# Substitutions in a minibinder against phosphoglycolate phosphatase

The target is phosphoglycolate phosphatase from Xanthomonadaceae.

Target sequence: MPSPLRAALFDLDGTLIDSATGIASALNHTLQALGHAPEPETLIRTWIGDGARQLLRQGLQHAGGDLPDGEAFESAYALLMRHYADSLPLQARAYPGAEDALQGLHARGVRVALCTNKPQRFIAPLFEALGWNDLFDAVVGGDTLPVHKPDPEPLWHIARGFGIDPAQSVMVGDSRTDAEAARAAGMPLVLVDYGYRRGYDLQTAGALQVTADLRSLLDLAVE

Starting binder sequence: MLEIELDVDEENGYSEVRFRDGDRDLLTIYDRNGTAIGVSVNGEEPEEMTASELYEEKPELYELFLEYWAAFVERFEDYFDDF

Every structure and every change in binding described here comes from computation, not from measurement.

## The binder's tail and strand 4

Is predicted binding tighter or looser after Asp81Glu? In the starting design, which is the first reference, Asp81 lies in the binder's C-terminal tail and forms a salt bridge with target Arg121.

Neither, really, so the reference stays. The longer glutamate pairs with target Arg53 instead, and exchanging one salt bridge for another may be an even trade.

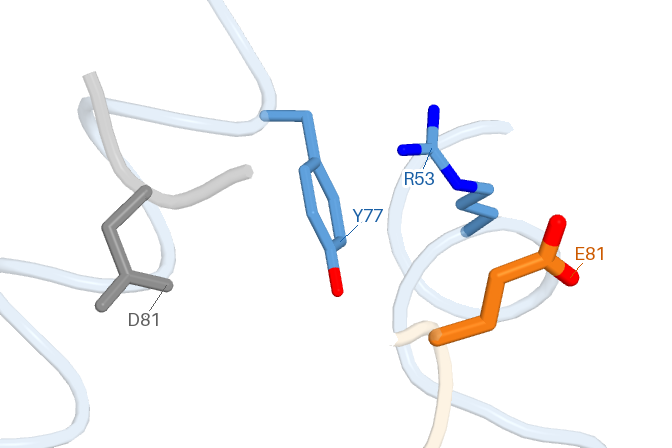
Asp81Glu with the old binder laid onto the new pose, showing the old side chain in gray, the new one in orange, and target Arg53 and Tyr77 in blue. The close-ups each come from a single predicted structure, whose polar contacts are dashed; the text goes by what most predictions agree on, which may be fewer bonds.

Does Ala36Leu tend to improve or spoil predicted binding? Ala36, on the binder's strand 4, has no lasting contact with the target.

It tends to improve it, and this variant becomes the reference. Leu36 only grazes target Pro146, though a larger nonpolar side chain plausibly suits the proline ring. The binder's tail also gains contacts with target Arg53 and Lys118, so the benefit may not be wholly local.

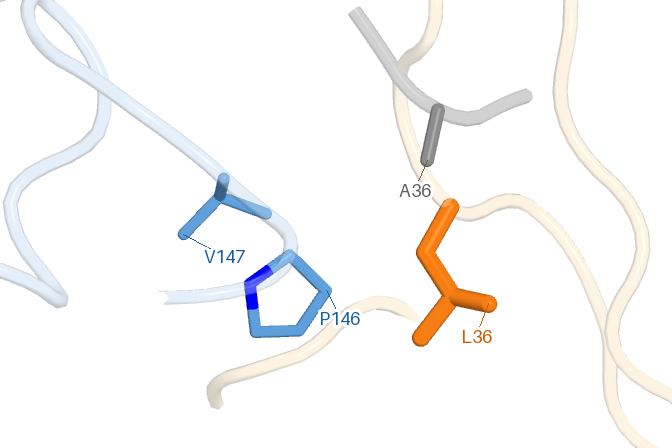
Ala36Leu with target Pro146 and Val147.

## Helix 2 and strand 3

Gain, loss or no change from Leu66Val? Leu66, on the binder's helix 2, rests against target Leu145 and Pro146.

A predicted loss, so leucine stays. Val66 touches the same target residues, so the contacts alone do not explain the result. Valine is shorter and branches close to the backbone, and it may fill this nonpolar patch less well or be less comfortable in a helix.

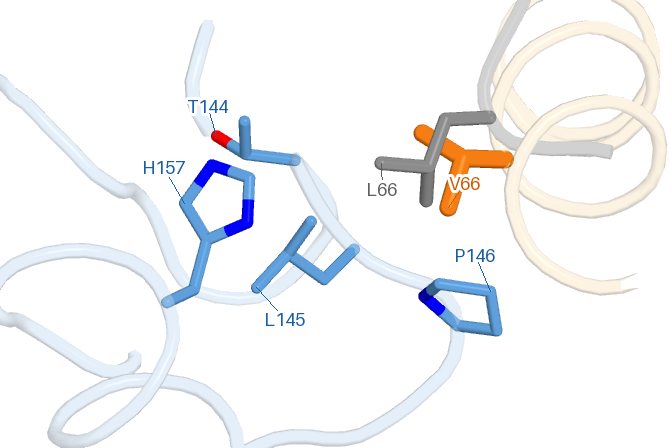
Leu66Val with target Thr144, Leu145, Pro146 and His157.

Does Asp31Leu impair the modelled binding? Asp31 sits on the binder's strand 3 and makes no consistent contact with the target.

No, it improves predicted binding, and Leu31 joins Leu36 in the reference. Leu31 has no steady partner on the target either, but binder Leu36 now settles against target Pro146, and their backbones form a hydrogen bond. Some other contacts lapse, including a salt bridge from binder Asp78 to target Arg121. The effect is probably indirect: leucine suits a strand better than aspartate and may steady the sheet that presents Leu36.

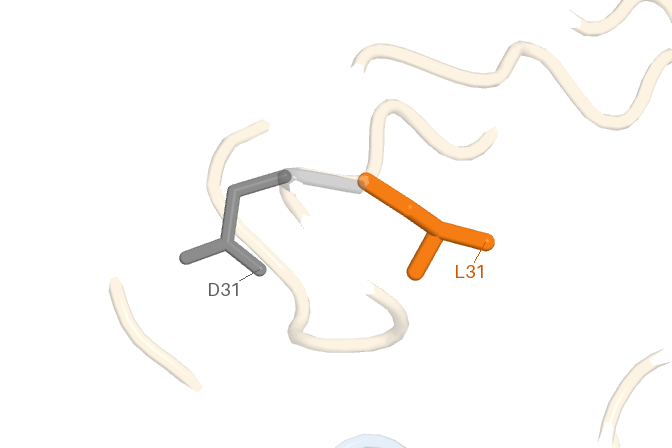
Asp31Leu, with no target residue near enough to be drawn.

Tighter or looser predicted binding after Trp69Arg? On the binder's helix 2, Trp69 lies against target Leu145 and Pro146 and forms a hydrogen bond to the backbone of target Asp143.

Far looser, by the prediction, and the reference keeps tryptophan. The variant cannot be placed on the target with any confidence, so its contacts are unknown. Tryptophan combines a broad nonpolar face with a rigidly held hydrogen-bond donor, and a flexible, charged arginine probably cannot do both jobs on this target loop.

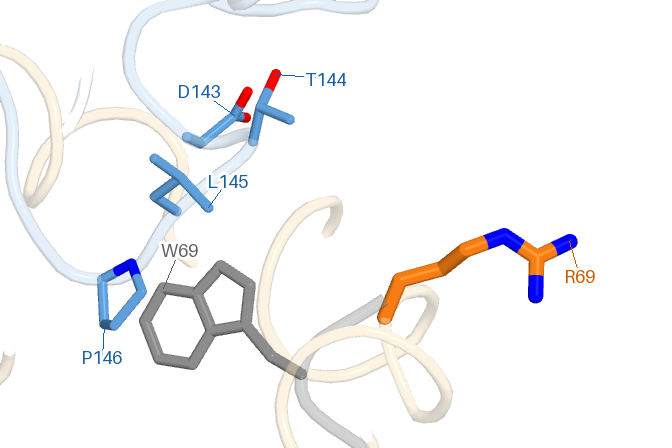
Trp69Arg laid onto the earlier design's pose, with target Asp143, Thr144, Leu145 and Pro146.

Would you expect Phe65Val to improve or spoil binding? Phe65, one turn from Trp69 on the same binder helix, leans on target Pro146.

It is predicted to improve it greatly, and Val65 is carried into the reference. Valine itself hardly reaches Pro146, but binder Ala51 regains contact with target Val147, binder Tyr62 meets target Glu153, and binder Trp69 recovers a hydrogen bond to the backbone of target Leu145. Binder Asp82, meanwhile, lets go of target Arg53. One reading is that the bulky phenyl ring keeps its neighbours from seating fully, and the smaller side chain makes room.

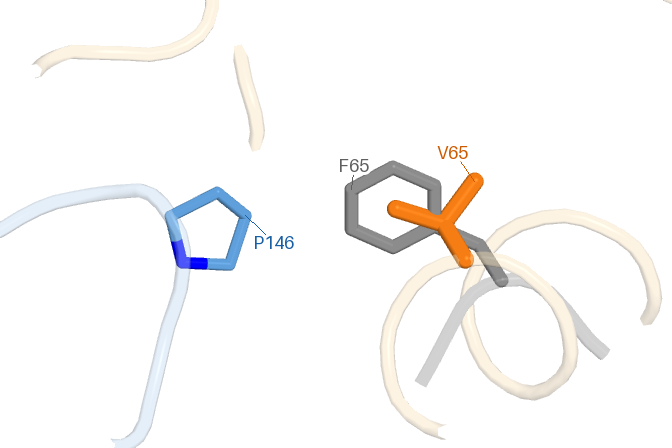
Phe65Val with target Pro146.

## The tip of the tail and strand 4

Is there a gain, a loss or no change from Asp82Ser? In the binder's tail, Asp82 only brushes target Gly51, Ala52, Asn117, Lys118 and Pro119.

Essentially no change is predicted, and the reference stands. Ser82 holds no steady contact, and binder Phe83 loses its backbone hydrogen bond with target Gly51 and its contact with target Met81. These interactions seem to contribute little.

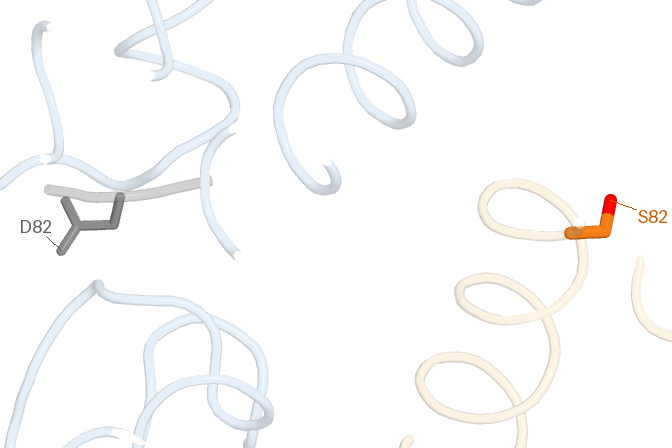
Asp82Ser with the old binder laid onto the new pose and no target residue close enough to draw.

Is Thr35Val predicted to impair binding? Thr35, on the binder's strand 4, sits against target Val147.

No; predicted binding stays about the same, and the substitution is not kept. Val35 touches target His148 as well as Val147, while the backbone bond between binder Phe83 and target Gly51 disappears. Threonine and valine are nearly the same shape, which suggests that the hydroxyl is dispensable here.

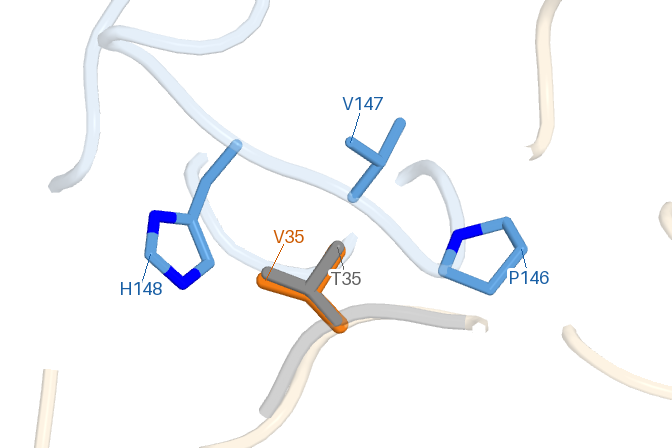
Thr35Val with target Pro146, Val147 and His148.

Does the modelled binding tighten or loosen after Phe83Tyr? Phe83, the binder's C-terminal residue, nestles among target Ile23, Ala52, Leu55, Met81 and Tyr84 and shares a backbone hydrogen bond with target Gly51.

Neither, really, and phenylalanine stays. Tyr83 lies against target Asn117 and His148 instead, perhaps because its hydroxyl prefers more polar surroundings. That such a move costs so little suggests that the tail is loosely held, however snug it looks in one structure.

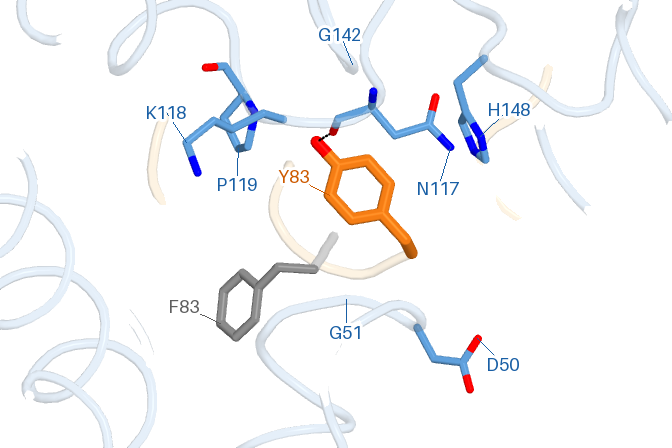
Phe83Tyr with the old binder laid onto the new pose, among target residues including Gly51, Asn117, Lys118 and His148.

## Helices 1 and 2

Could you say whether Tyr55Arg tends to improve or spoil predicted binding? Tyr55, on the binder's helix 1, lies alongside target Arg160.

It seems to do neither, so the reference is unchanged. Arg55 forms a salt bridge with target Glu153 but also brings its positive charge up against Arg160. Binder Tyr62 loses its contact with Glu153 and its hydrogen bonds to target His157 and Arg160. The repulsion and these losses may cancel the new attraction.

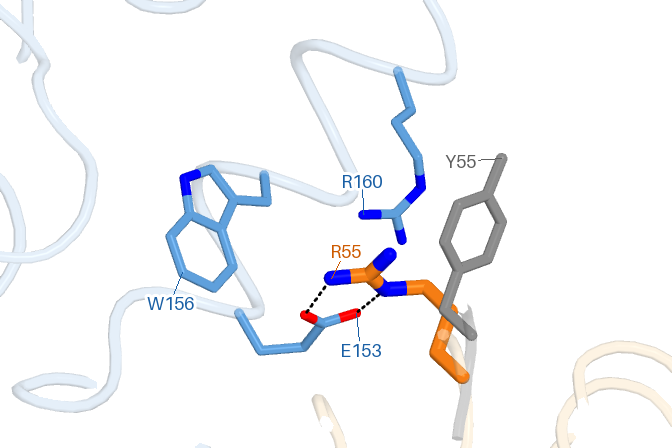
Tyr55Arg with target Glu153, Trp156 and Arg160.

Gain, loss or no change from Tyr55Phe? This takes the hydroxyl off the same binder tyrosine, which touches target Arg160.

No real change is computed, and tyrosine remains. Phe55 still rests on Arg160, so the ring appears sufficient for that contact. Since arginine is tolerated too, the position does not seem to demand a ring at all.

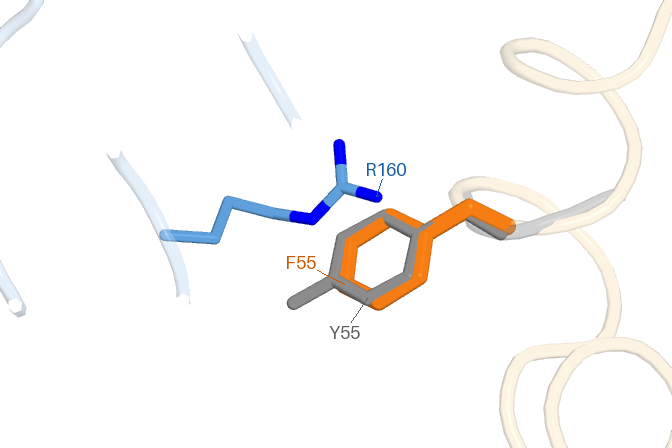
Tyr55Phe with target Arg160.

Does Glu67Arg impair the computed binding? Glu67 is on the binder's helix 2 but has no regular partner on the target.

No; predicted binding is left intact, and the reference stays as it is. Arg67 finds no partner either, which probably explains why reversing the charge matters so little. Binder Phe83 again loses its backbone bond with target Gly51 at no evident cost.

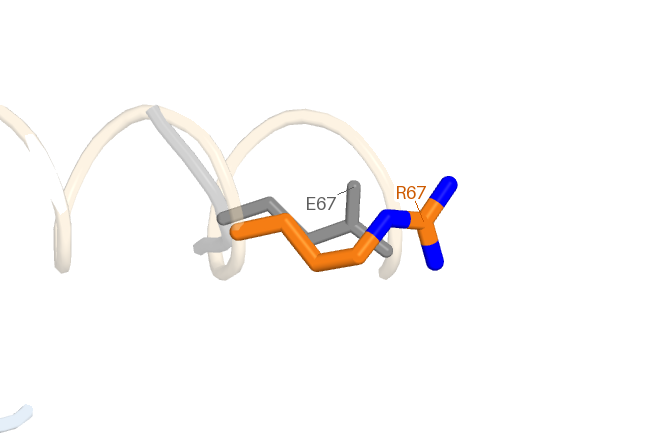
Glu67Arg, with no target residue within drawing distance.

## The binder's loops and helix 1

Should tighter or looser binding be expected after Phe80Arg? Phe80, in the binder's tail, touches target Asp143.

Neither, according to the prediction, and the variant is set aside. Arg80 forms a salt bridge with target Glu74 but also lies against the positively charged target Arg53. As at binder position 55, the new arginine meets both an acid and a base, and their effects may offset each other.

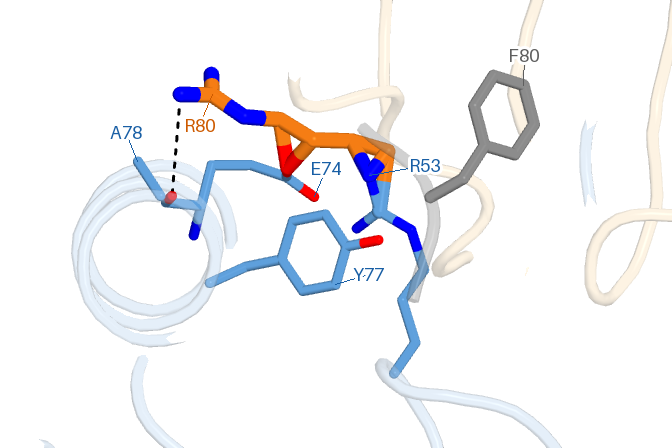
Phe80Arg with the old binder laid onto the new pose, showing target Arg53, Glu74, Tyr77 and Ala78.

Does Ser52Thr tend to help or harm modelled binding? Ser52, on the binder's helix 1, sits against target Trp156.

It seems to do neither, so serine stays. Thr52 keeps the Trp156 contact and adds a hydrogen bond to target Glu153. Such a bond may merely replace bonds to water, leaving little net benefit.

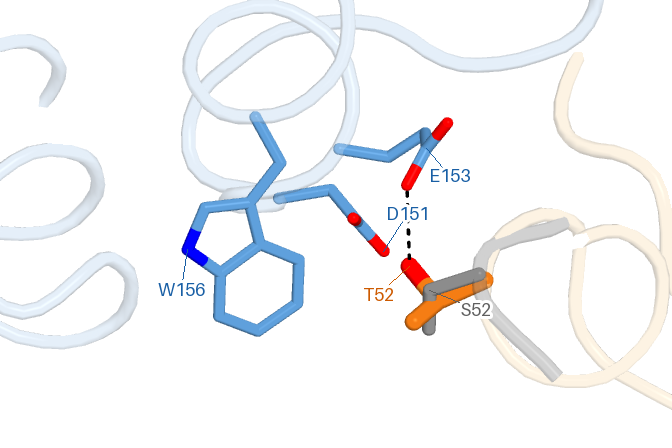
Ser52Thr with target Asp151, Glu153 and Trp156.

Does Asn33Ser bring a gain, a loss or no change? Asn33, in the loop between the binder's strands 3 and 4, makes only glancing contact with target His148.

No appreciable change is predicted, and the reference holds. Ser33 skims His148 just as lightly, and the backbone bond from binder Phe83 to target Gly51 drops out. Neither small polar side chain appears to engage the target enough to matter.

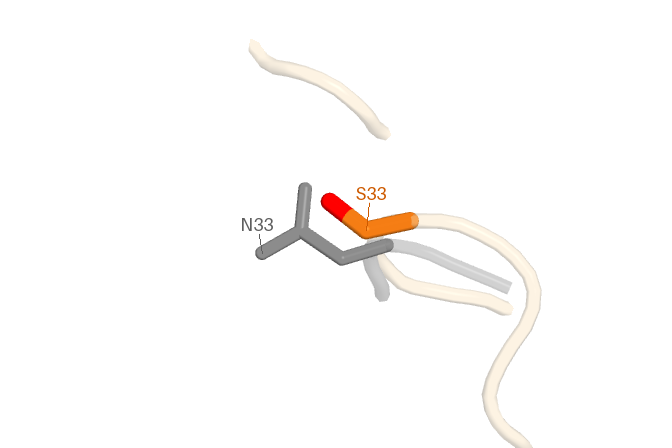
Asn33Ser, with no target residue close enough to appear.

Does Phe80Trp impair predicted binding? It enlarges the aromatic side chain in the binder's tail that rests on target Asp143.

No; binding is computed to be about the same, and phenylalanine is retained. Trp80 keeps Asp143 and also reaches target Pro119 and Gly142, while binder Ala51 picks up target Glu153. The cost of holding a flexible tail in place may absorb whatever the broader contact offers.

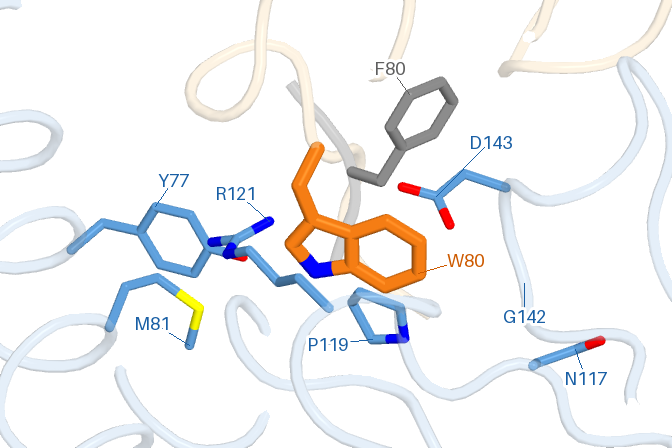
Phe80Trp among target residues including Pro119, Arg121, Gly142 and Asp143.

Tighter or looser modelled binding after Asp81Arg? In the current reference, Asp81 of the binder's tail lies against target Tyr77.

Neither, really, and aspartate stays. Arg81 makes only faint contact with target Arg53 and Tyr77. Among other small shifts, binder Asp82 comes to touch target Gly51 as binder Phe83 loses its backbone bond there. Aspartate, glutamate and arginine all appear acceptable, so charge at this position probably counts for little.

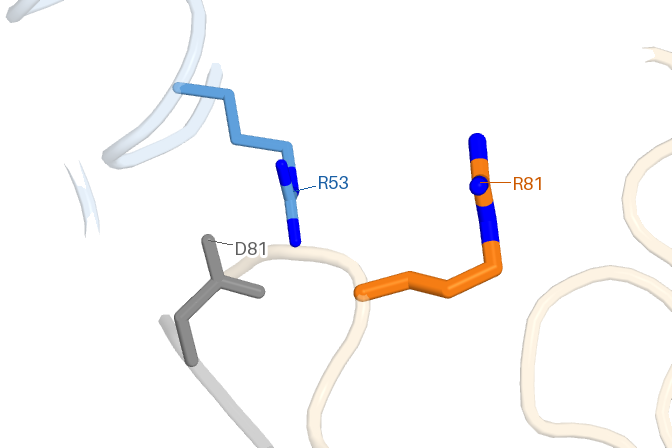
Asp81Arg with the old binder laid onto the new pose, beside target Arg53.

## The whole interface

The best design overall carries Asp31Leu, Ala36Leu and Phe65Val. It is predicted to bind far better than the starting design, and its interface is modelled with confidence.

Final binder sequence: MLEIELDVDEENGYSEVRFRDGDRDLLTIYLRNGTLIGVSVNGEEPEEMTASELYEEKPELYELVLEYWAAFVERFEDYFDDF

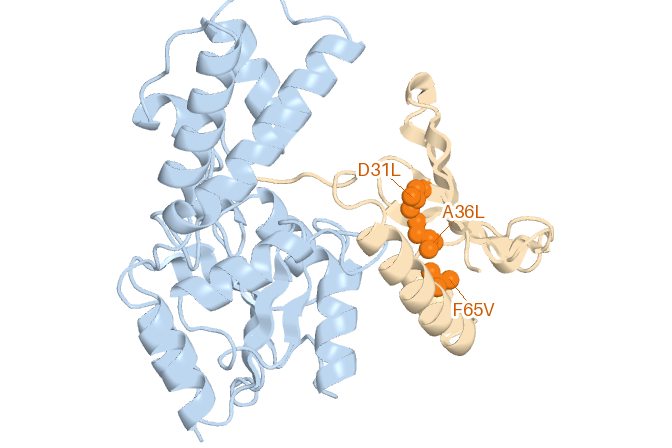
The final complex, with the target in pale blue, the binder in pale orange and the side chains that differ from the start as orange spheres.

The predictions favor a binder that fits closely around the target loop from Asp143 to Val147, with nonpolar side chains against Leu145 and Pro146 and hydrogen bonds to the loop's backbone. On the binder, that means tryptophan at 69, which supplies both, and leucine at 66 and 36. They also favor the smaller valine over phenylalanine at 65 and leucine over aspartate at 31, both of which seem to help by letting other residues fit.

Beside this core, binder Tyr62 forms hydrogen bonds with target Glu153, His157 and Arg160, though no variant tests that position directly. Small side chains at binder positions 35, 51 and 52 meet target Val147 or Trp156, and position 55 accepts tyrosine, phenylalanine or arginine. The binder's tail, from 80 to 83, changes partners readily with little predicted effect.

The predictions argue against replacing binder Trp69 with arginine or shortening Leu66 to valine. They show no reward for a salt bridge that comes with a like charge next door, or for extra contacts in the tail. What they favor is a well-seated nonpolar surface around target Leu145 and Pro146.